# Reading a Phosphoesterase Interface, One Mutant at a Time

## The target and its site

Our target was a phosphoesterase from Acholeplasmataceae, a member of a broad class of enzymes that cleave phosphate esters. The sequence shown may be one domain of it.

Target sequence: MKILITGDIHGKLDLLEQVIEKHPDIDYHLNTGDLSISIKDISQNDIIAVKGNADIYVTLPESRILNIDNEVIYLTHGHIENVKYGLNKLREKAKLQKATICIFGHTHKPLIELYDDILYLNPGSLKEAQHLIHIL

The binder was a minibinder of 69 residues, and it began here.

Starting design: MSDLADRLRELIRSLAGADGPEPEEIRQRSRDELEVRVRRRDGGRALRARIRRDEDGIITVELTLEPRQ

In silico complex, binder last:
């Protein structure tokens, strides 16, 4: 199982397509929001996204719960959880959802953290990096 | 090369926080690839983190979640 995680794209569609092209064997592409690209481009690239604070005119959910290979993934942008001011609210929500993995964005700061048996991931902005998760 | 090492050290700090696991090993796999393996104390999936830069300068952080025991 291979999952591509991107975030905070801010309209850089050419870079996004270049990144997607480098991972032709992924099963899922999850995105933390702030895409600033059209719904058509999101759909054509099979991106499972949530709504960021900059995604005003797109129809995307605020969060998603995904069950993939016995992992419970809580996907959110993080602005509602105020993640720029600390992760306490995010951690409360992830625990409430019984998540095993919590994926968020908004800070543009890459993060990998194990806290209270939940894996917290932030890919940062697309221009910096992306995450690839391989669940064995 | 040193840029990738700096990025990996930041990731390790996030993994090794006050309540996090300690990294077991950091390996330089090539000039453009480093790997760290982290064991978990709680019996959860062990994870490996790999950071690499390709020929176009795109940086990927790979996380491998090992099977549950």
């Amino acid at each position: 199982m291979k999952i591509l995680i991107t975030g905070d794209i801010h309209g850089k569609l050419d870079l996004l397509e270049q990144v997607i092209e480098k991972h032709p064997d992924i099963d899922y592409h999850l995105n933390t929001g702030d895409l600033s690209i059209s719904i058509k481009d999101i759909s054509q690239n099979d991106i499972i996204a949530v709504k960021g604070n900059a995604d005003i005119y797109v129809t995307l959910p605020e969060s998603r719960i995904l069950n993939i290979d016995n992992e419970v993934i809580y996907l959110t942008h993080g602005h509602i959880e105020n993640v720029k001011y600390g992760l306490n609210k995010l951690r409360e929500k992830a625990k409430l959802q019984k998540a095993t993995i919590c994926i968020f964005g908004h800070t543009h700061k890459p993060l990998i953290e194990l806290y209270d048996d939940i894996l917290y991931l932030n890919p940062g902005s697309l221009k910096e990096a992306q995450h690839l998760i391989h669940i064995l | 090369m040193s840029d990738l090492a700096d990025r990996l050290r930041e990731l390790i700090r996030s993994l090794a926080g006050a309540d996090g696991p300690e990294p077991e090993e950091i390996r330089q796999r090539s000039r453009d690839e480093l790997e760290v393996r982290v064991r978990r104390r709680d019996g959860g999936r062990a994870l490996r983190a790999r950071i690499r830069r390709d020929e176009d300068g795109i940086i990927t952080v790979e996380l491998t979640l090992e099977p549950r025991q």

Every structure and every outcome in this talk was computed, not measured, so experiments could disagree.

The site had three characters. A greasy patch was built around target I112 and L114. Charged residues lay around it: K22, E71, D117 and E128. A stretch from Q130 to L136 offered its backbone for strand pairing. In the starting model, the binder's helix 1 set L11 and L15 on I112, its strand 4 paired with the Q130–L136 stretch, and D54 and D56 formed salt bridges with K22.

## Helix 1, the K22 corner and the rim

The first mutant carried S14V in helix 1, D54S in strand 3 and P67F in a loop. S14V/D54S/P67F likely disfavored complex formation, by prediction, and the parent stayed. In the parent, S14 only grazed L111, I112 and E113, D54 held K22 through a salt bridge, and P67 sat against L136. The mutant's model gave no reliable placement. Serine has no charge to offer K22, which may have contributed.

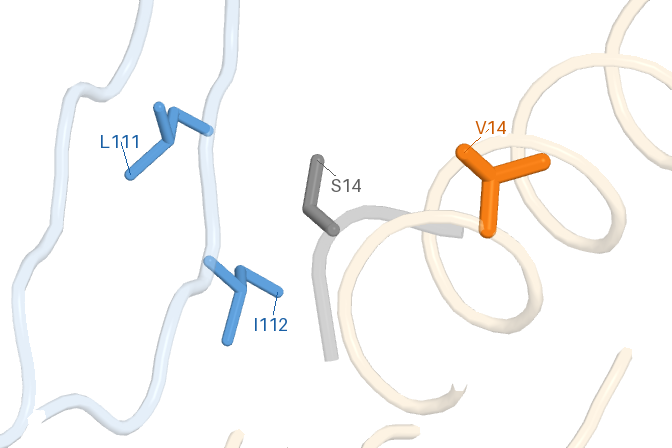
Close-up of S14V laid onto the earlier design's pose: old side chain gray, new one orange, target residues L111 and I112 blue. Each close-up shows one of several predicted models, with close polar atoms joined by dashes; the description keeps to bonds found in a majority of the models.

The second mutant combined L15N, D19E, L63I and L65Y. Within the binder, the L15N/D19E/L63I/L65Y change was predicted to decrease its affinity for the target, so the parent was kept. L15 had packed on I112, L63 on I112 and L121, and L65 on I133 and I135, while D19 merely brushed Y115. No trustworthy pose came back. A polar asparagine is probably a poor match for I112, though the four edits can't be separated.

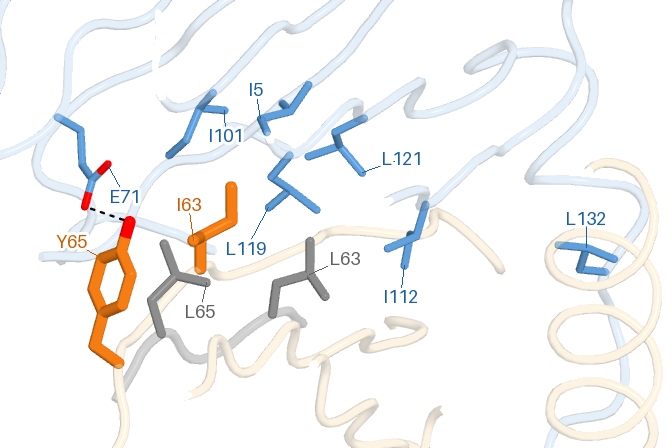
Close-up of L63I and L65Y, with target residues I5, E71, I101, I112, L119, L121 and L132.

Next came R40N, R45N and D54Y. With the binder taking on R40N/R45N/D54Y, its engagement with the target was predicted to be impaired, and the parent remained. R40 had bridged to D117, and R45 to E71; neither asparagine kept a steady contact. Y54 still packed on K22, but without the salt bridge. The pose shifted, and R7 and L11 lost their contacts too. Losing three charged side chains beside charged target residues plausibly hurt.

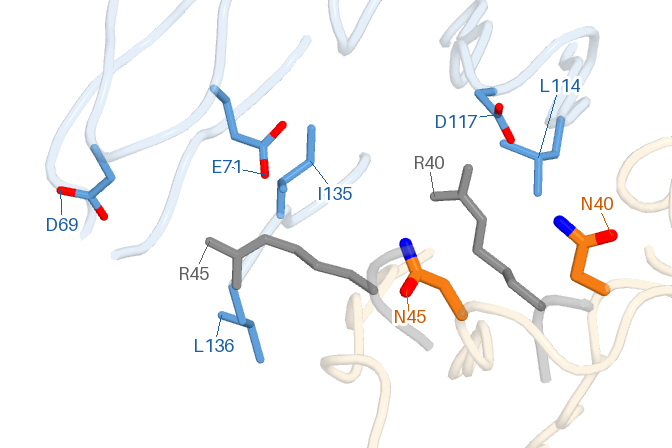
Close-up of R45N and R40N, with target residues D69, E71, L114, D117, I135 and L136.

Then a mutant with P21A, I59L, E66D and P67S. With P21A/I59L/E66D/P67S introduced, the predicted verdict for binding was impairment, and the parent held. P21 had packed on L114, P67 on L136, and I59 on A129 while its backbone bonded with Q130. E66 had been a marginal contact at L136. The mutant had no dependable pose. Smaller side chains at 21 and 67 may have covered less greasy surface.

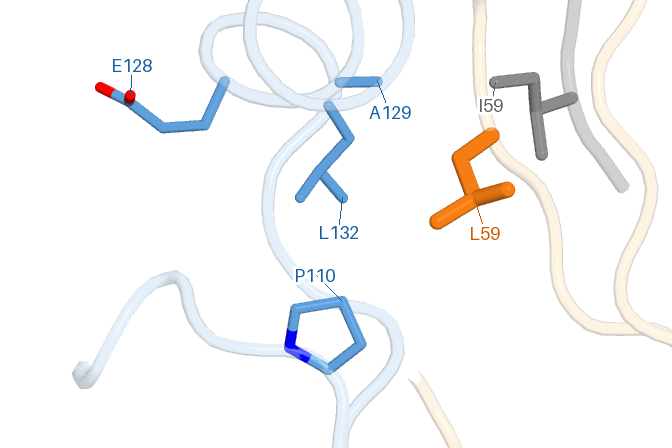
Close-up of I59L, with target residues P110, E128, A129 and L132.

## The pairing strand and its neighbors

Here the edits were R40Y, I59W and P67F. R40Y/I59W/P67F likely left complex formation about unaffected, by prediction, and the parent was retained. Y40 packed on L114 and D117 but gave up the salt bridge. W59 stayed on A129, its backbone now bonded with E128 as well as Q130, while F67 made only light contact. Elsewhere, R41 and D42 gained backbone hydrogen bonds to D117, and R45 lost its bridge to E71. Gains and losses may roughly have canceled.

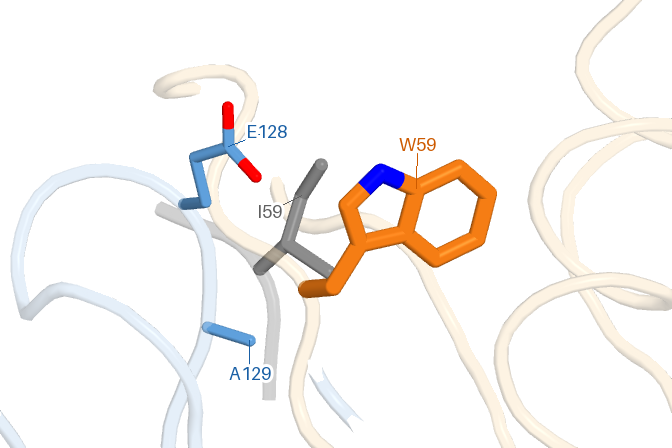
Close-up of I59W, with target residues E128 and A129.

The next mutant joined S14M, R52N and V61I. Within the binder, the S14M/R52N/V61I change was predicted to increase its affinity for the target, and all three edits passed into the new parent. M14 packed on L111, where S14 had only grazed the surface. I61 packed on P110 and L132, in place of V61's contact with H131, and its backbone partners moved to H131 and I133. Position 52 touched nothing steadily before or after. The larger greasy side chains at 14 and 61 may have helped, even though R45 lost its bridge to E71.

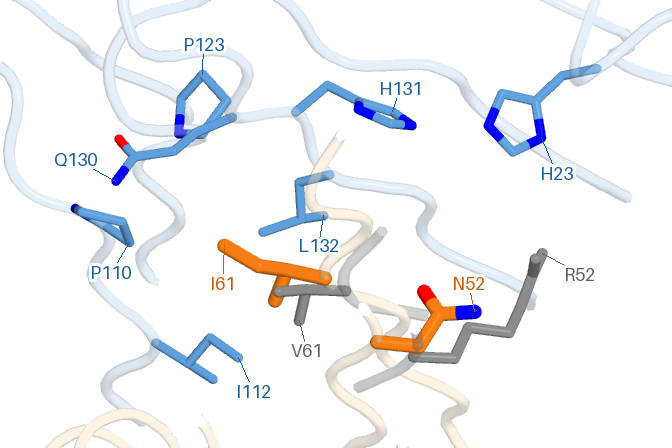
Close-up of V61I and R52N, with target residues H23, P110, I112, P123, Q130, H131 and L132.

On that parent came R7F, I58K and L63F. With the binder taking on R7F/I58K/L63F, its engagement with the target was predicted to be severely impaired, and the parent stayed. R7 had only skimmed Q130, but I58 packed on the target's L15 and K22, and L63 on I112, L119 and H134. The model found no credible pose. I58K brought a positive charge toward K22, a likely source of repulsion.

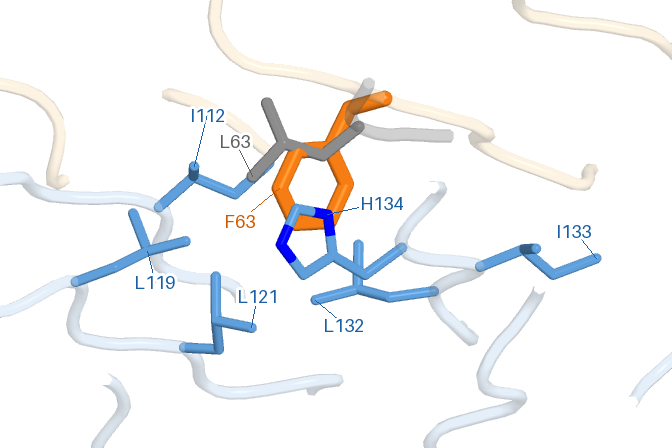
Close-up of L63F, with target residues I112, L119, L121, L132, I133 and H134.

The following mutant held D54M, I61E and L65F. With D54M/I61E/L65F introduced, the predicted verdict for binding was a large impairment, and the parent was kept. D54 had been bridged to K22, I61 packed on P110 and L132, and L65's backbone paired with I135. None of this could be placed with confidence in the mutant. A charged glutamate was probably unwelcome against P110 and L132.

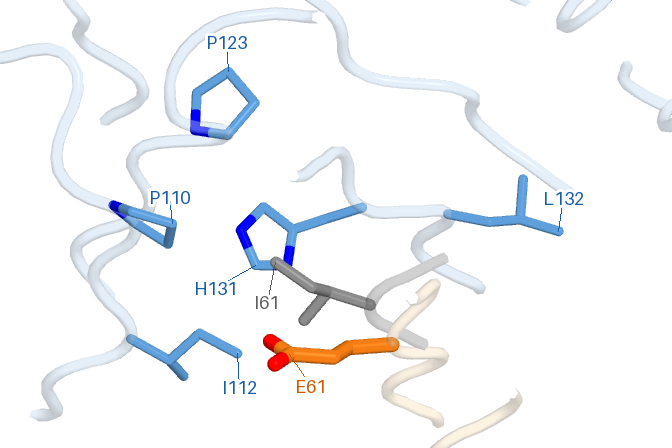
Close-up of I61E, with target residues P110, I112, P123, H131 and L132.

Then R7D, L11T and I61V. R7D/L11T/I61V likely disfavored complex formation, by prediction, and the parent remained. T11 only brushed I112, where L11 had packed on both L111 and I112. D7 made slight contact with L132. V61 turned up in a different pose altogether, paired with I5 and packed on P123. The smaller, more polar T11 may have weakened the helix's hold.

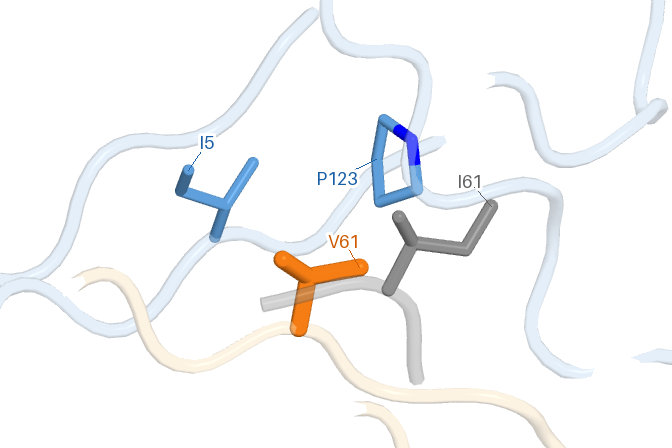
Close-up of I61V, the old binder laid onto the new pose, with target residues I5 and P123.

Next, M14F, T60S and L65F. Within the binder, the M14F/T60S/L65F change was predicted to leave its affinity for the target about the same, so the parent held. The pose, however, was different. F14 packed on E113 instead of L111, and S60 lost T60's hydrogen bond to H131. F65 packed on a new group: M1, I3, I68, D69, E71 and I101. With the binder relocated, the contacts don't show what each edit did at the original site.

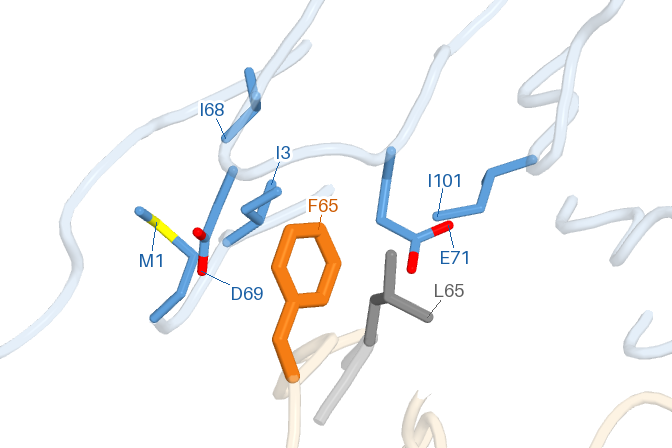
Close-up of L65F, the old binder laid onto the new pose, with target residues M1, I3, I68, D69, E71 and I101.

## Position 61 and the surfaces beside it

This mutant combined M14N, V38L, I58S and I61Y. With the binder taking on M14N/V38L/I58S/I61Y, its engagement with the target was predicted to be enhanced, and all four edits entered the new parent. Y61 packed on P110, I112, A129 and H131, and its backbone paired with Q130 and L132. S58 swapped packing for a hydrogen bond to K22, L38 reached L114, and N14 only grazed its surroundings. R45 and D56 regained salt bridges with E71 and K22. Tyrosine's large ring may suit this mixed surface, but four edits arrived together.

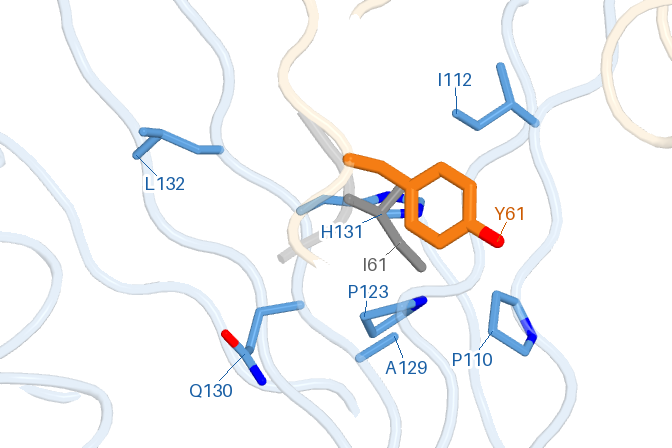
Close-up of I61Y, with target residues P110, I112, P123, A129, Q130, H131 and L132.

Then came L38I, E62K, L63V and L65I. With L38I/E62K/L63V/L65I introduced, the predicted verdict for binding was impairment, and the parent stayed. I38 had a weaker touch on L114. V63 packed on I112 instead of I133, and I65 kept its contacts with E71 and I135. K62 still packed on L132 and H134 but lost E62's hydrogen bond to H134. Reversing the charge beside that histidine may have been part of the cost.

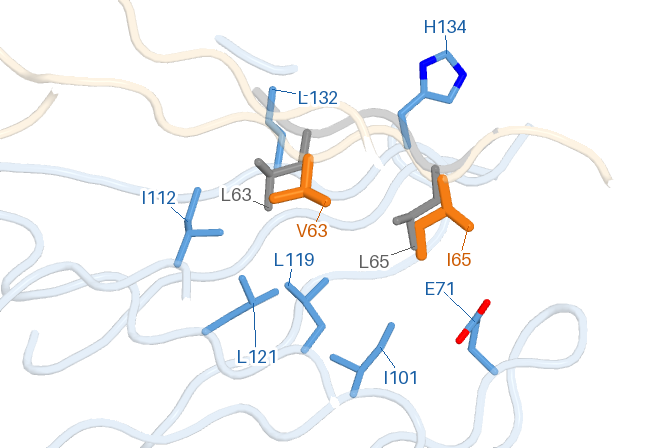
Close-up of L65I and L63V, with target residues E71, I101, I112, L119, L121, L132 and H134.

The next set was V36L, T60S, Y61L and L65W. V36L/T60S/Y61L/L65W likely disfavored complex formation strongly, by prediction, and the parent was retained. V36 had no steady contact to lose, but T60 packed on H23, Y61 covered its four-residue patch, and L65 sat on E71 and I135. The mutant's pose was too uncertain to read. Leucine lacks tyrosine's ring and hydroxyl, which may have mattered.

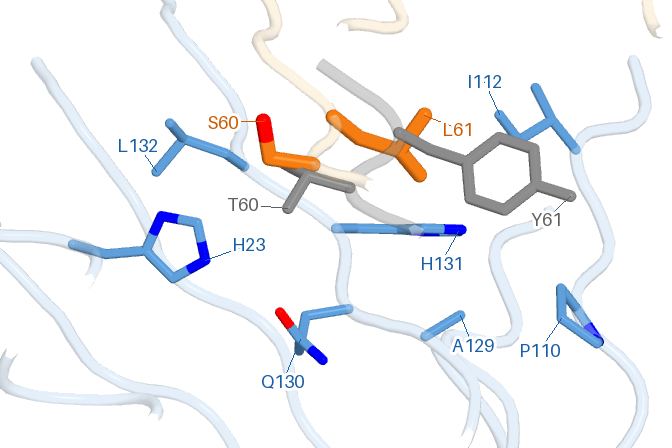
Close-up of Y61L and T60S laid onto the earlier design's pose, with target residues H23, P110, I112, A129, Q130, H131 and L132.

After it, L15Y, E62M, T64F and L65V. Within the binder, the L15Y/E62M/T64F/L65V change was predicted to leave its affinity for the target about the same, and the parent was kept. Y15 added L114 to its contacts with I112 and E113, and F64 stayed on H134 and L136. M62 lost the hydrogen bond to H134, while V65 kept its backbone pairing but not its packing. The extra aromatic surface may have offset those losses.

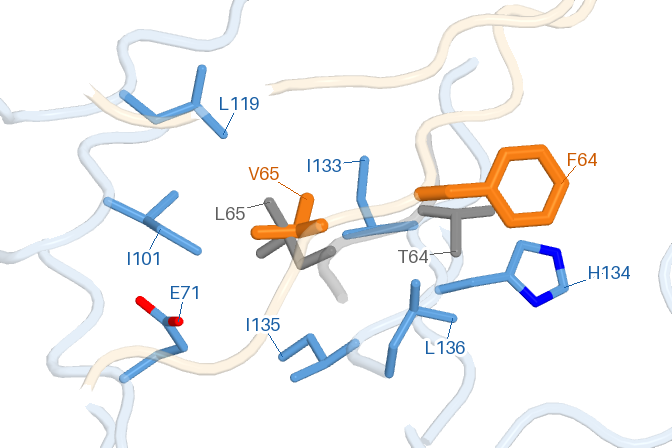
Close-up of L65V and T64F, with target residues E71, I101, L119, I133, H134, I135 and L136.

## The greasy patch and the charged corners

Here the edits were L11I, L38I and L47Y. With the binder taking on L11I/L38I/L47Y, its engagement with the target was predicted to be greatly enhanced, and all three edits joined the new parent. I11 still packed on I112, I38 lost steady contact, and Y47 moved from packing on L119 to a light touch on L114. The gains lay elsewhere: N14's side chain bonded to the backbone of I112, its backbone paired with L114, and R40 packed on L114. The edited positions' own contacts don't explain so large a change.

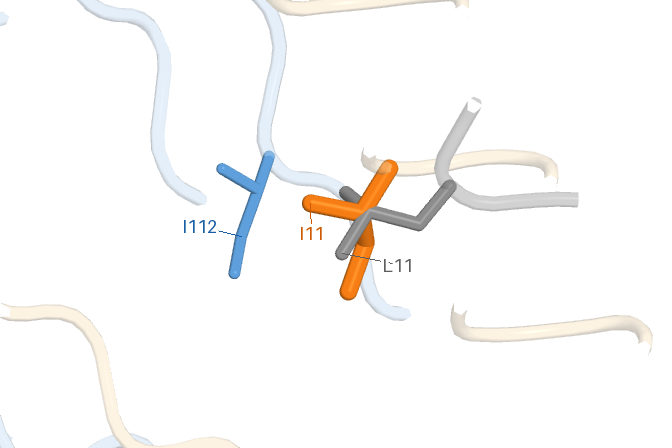
Close-up of L11I, with target residue I112.

Then M1L, I26L and T64V. With M1L/I26L/T64V introduced, the predicted verdict for binding was impairment, and the parent held. Positions 1 and 26 had no steady contact before or after, and V64 packed on H134 and L136 just as T64 had. The contacts leave this result unexplained.

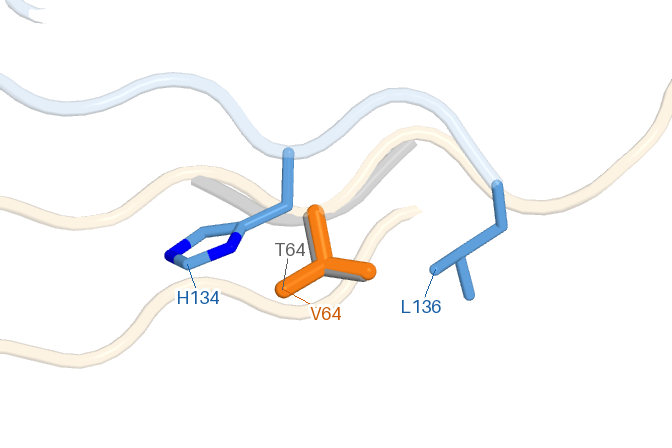
Close-up of T64V, with target residues H134 and L136.

The next mutant carried D19E, D56N and T64V. D19E/D56N/T64V likely disfavored complex formation strongly, by prediction, and the parent remained. The pose changed: E19 packed on E113 and Y115, and V64 was left with a faint contact at M1 and K2. N56 packed on the target's L15 and hydrogen-bonded to Q18, in place of D56's salt bridge with K22. Asparagine, being neutral, could not replace that bridge, a plausible part of the loss.

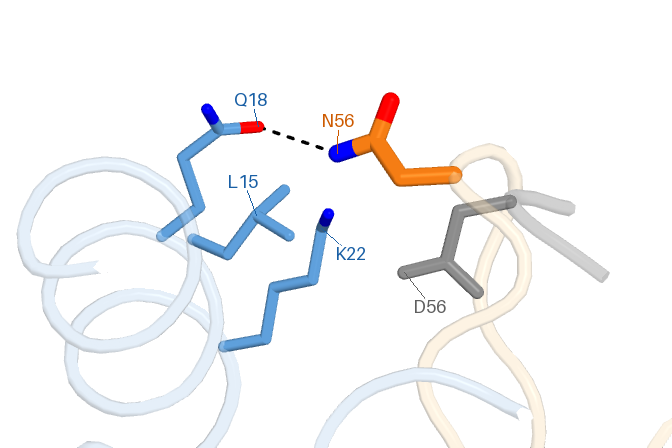
Close-up of D56N, with target residues L15, Q18 and K22.

Next, R40Y, Y47K and L63M. Within the binder, the R40Y/Y47K/L63M change was predicted to decrease its affinity for the target sharply, so the parent stayed. R40 had packed on L114, Y47 had touched it lightly, and L63 had packed on L119 while pairing with L132 and H134. No firm pose emerged. A charged lysine near greasy L114 may have been a poor fit.

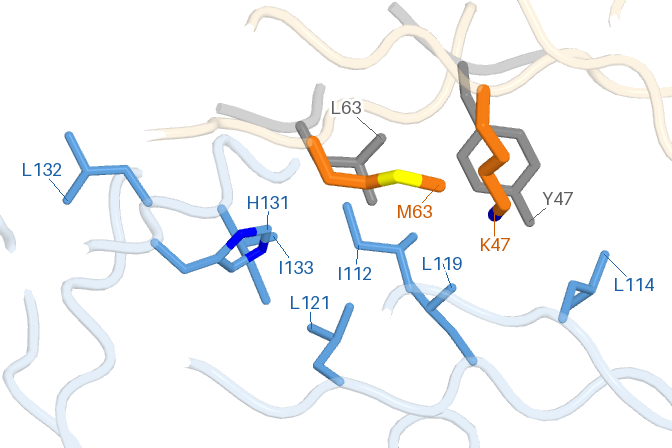
Close-up of L63M and Y47K, with target residues I112, L114, L119, L121, H131, L132 and I133.

Last came T60S, Y61F and R68I. With the binder taking on T60S/Y61F/R68I, its engagement with the target was predicted to be severely impaired, and the parent was kept. The pose moved again. F61 paired with I5 and packed on I5, I112, L121 and P123, S60 stayed with H23, and I68 packed on N70. Isoleucine could not keep R68's salt bridge with E71, which may have contributed.

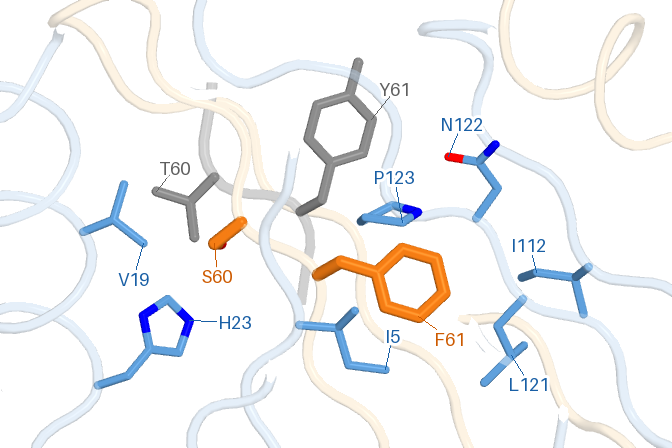
Close-up of Y61F and T60S, the old binder laid onto the new pose, with target residues I5, V19, H23, I112, L121, N122 and P123.

The best design overall was therefore the parent that gained L11I/L38I/L47Y. Against the start it carried L11I, S14N, V38I, L47Y, R52N, I58S and V61Y, and it was predicted to bind far better.

Final design: MSDLADRLREIIRNLAGADGPEPEEIRQRSRDELEVRIRRRDGGRAYRARINRDEDGSITYELTLEPRQ

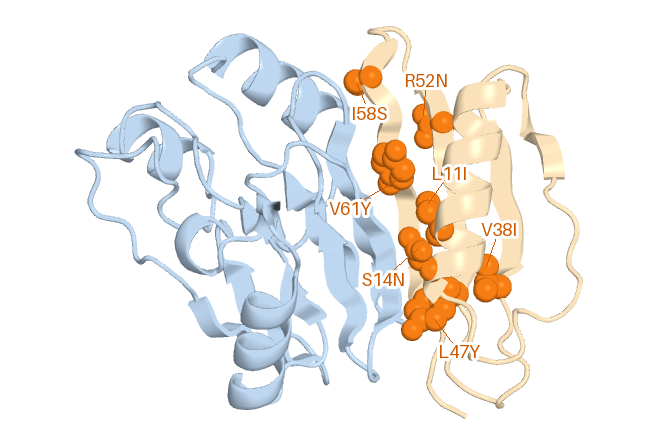
The whole final complex, target pale blue and binder pale orange, with side chains that differ from the start as orange spheres.

## What this target wants from a binder

The predictions favored a strand 4 that pairs with the Q130–L136 backbone and carries a large side chain at 61. Isoleucine and then tyrosine arrived there in improved designs; valine, leucine, phenylalanine and glutamate all came in mutants that fell behind their parents. Leucine at 63 was never bettered. At 65, valine was tolerated in one combination, and phenylalanine's results were mixed.

Helix 1 needs greasy side chains on I112: leucine or isoleucine at 11, and leucine or perhaps tyrosine at 15. Position 14 was more permissive, with both methionine and asparagine appearing in improved designs.

Around the edge, charge should answer charge. Acids at 54 and 56 suited K22, and every replacement there came in a worse mutant. Arginines at 45 and 68 suited E71, though one improved design lost the 45 bridge, so that contact looks helpful, not essential.

What the predictions advise against is a lysine at 58 near K22, a glutamate at 61, or a lysine at 62 or 47. Since the edits always came in groups, these are leanings, not proofs, and each deserves testing alone.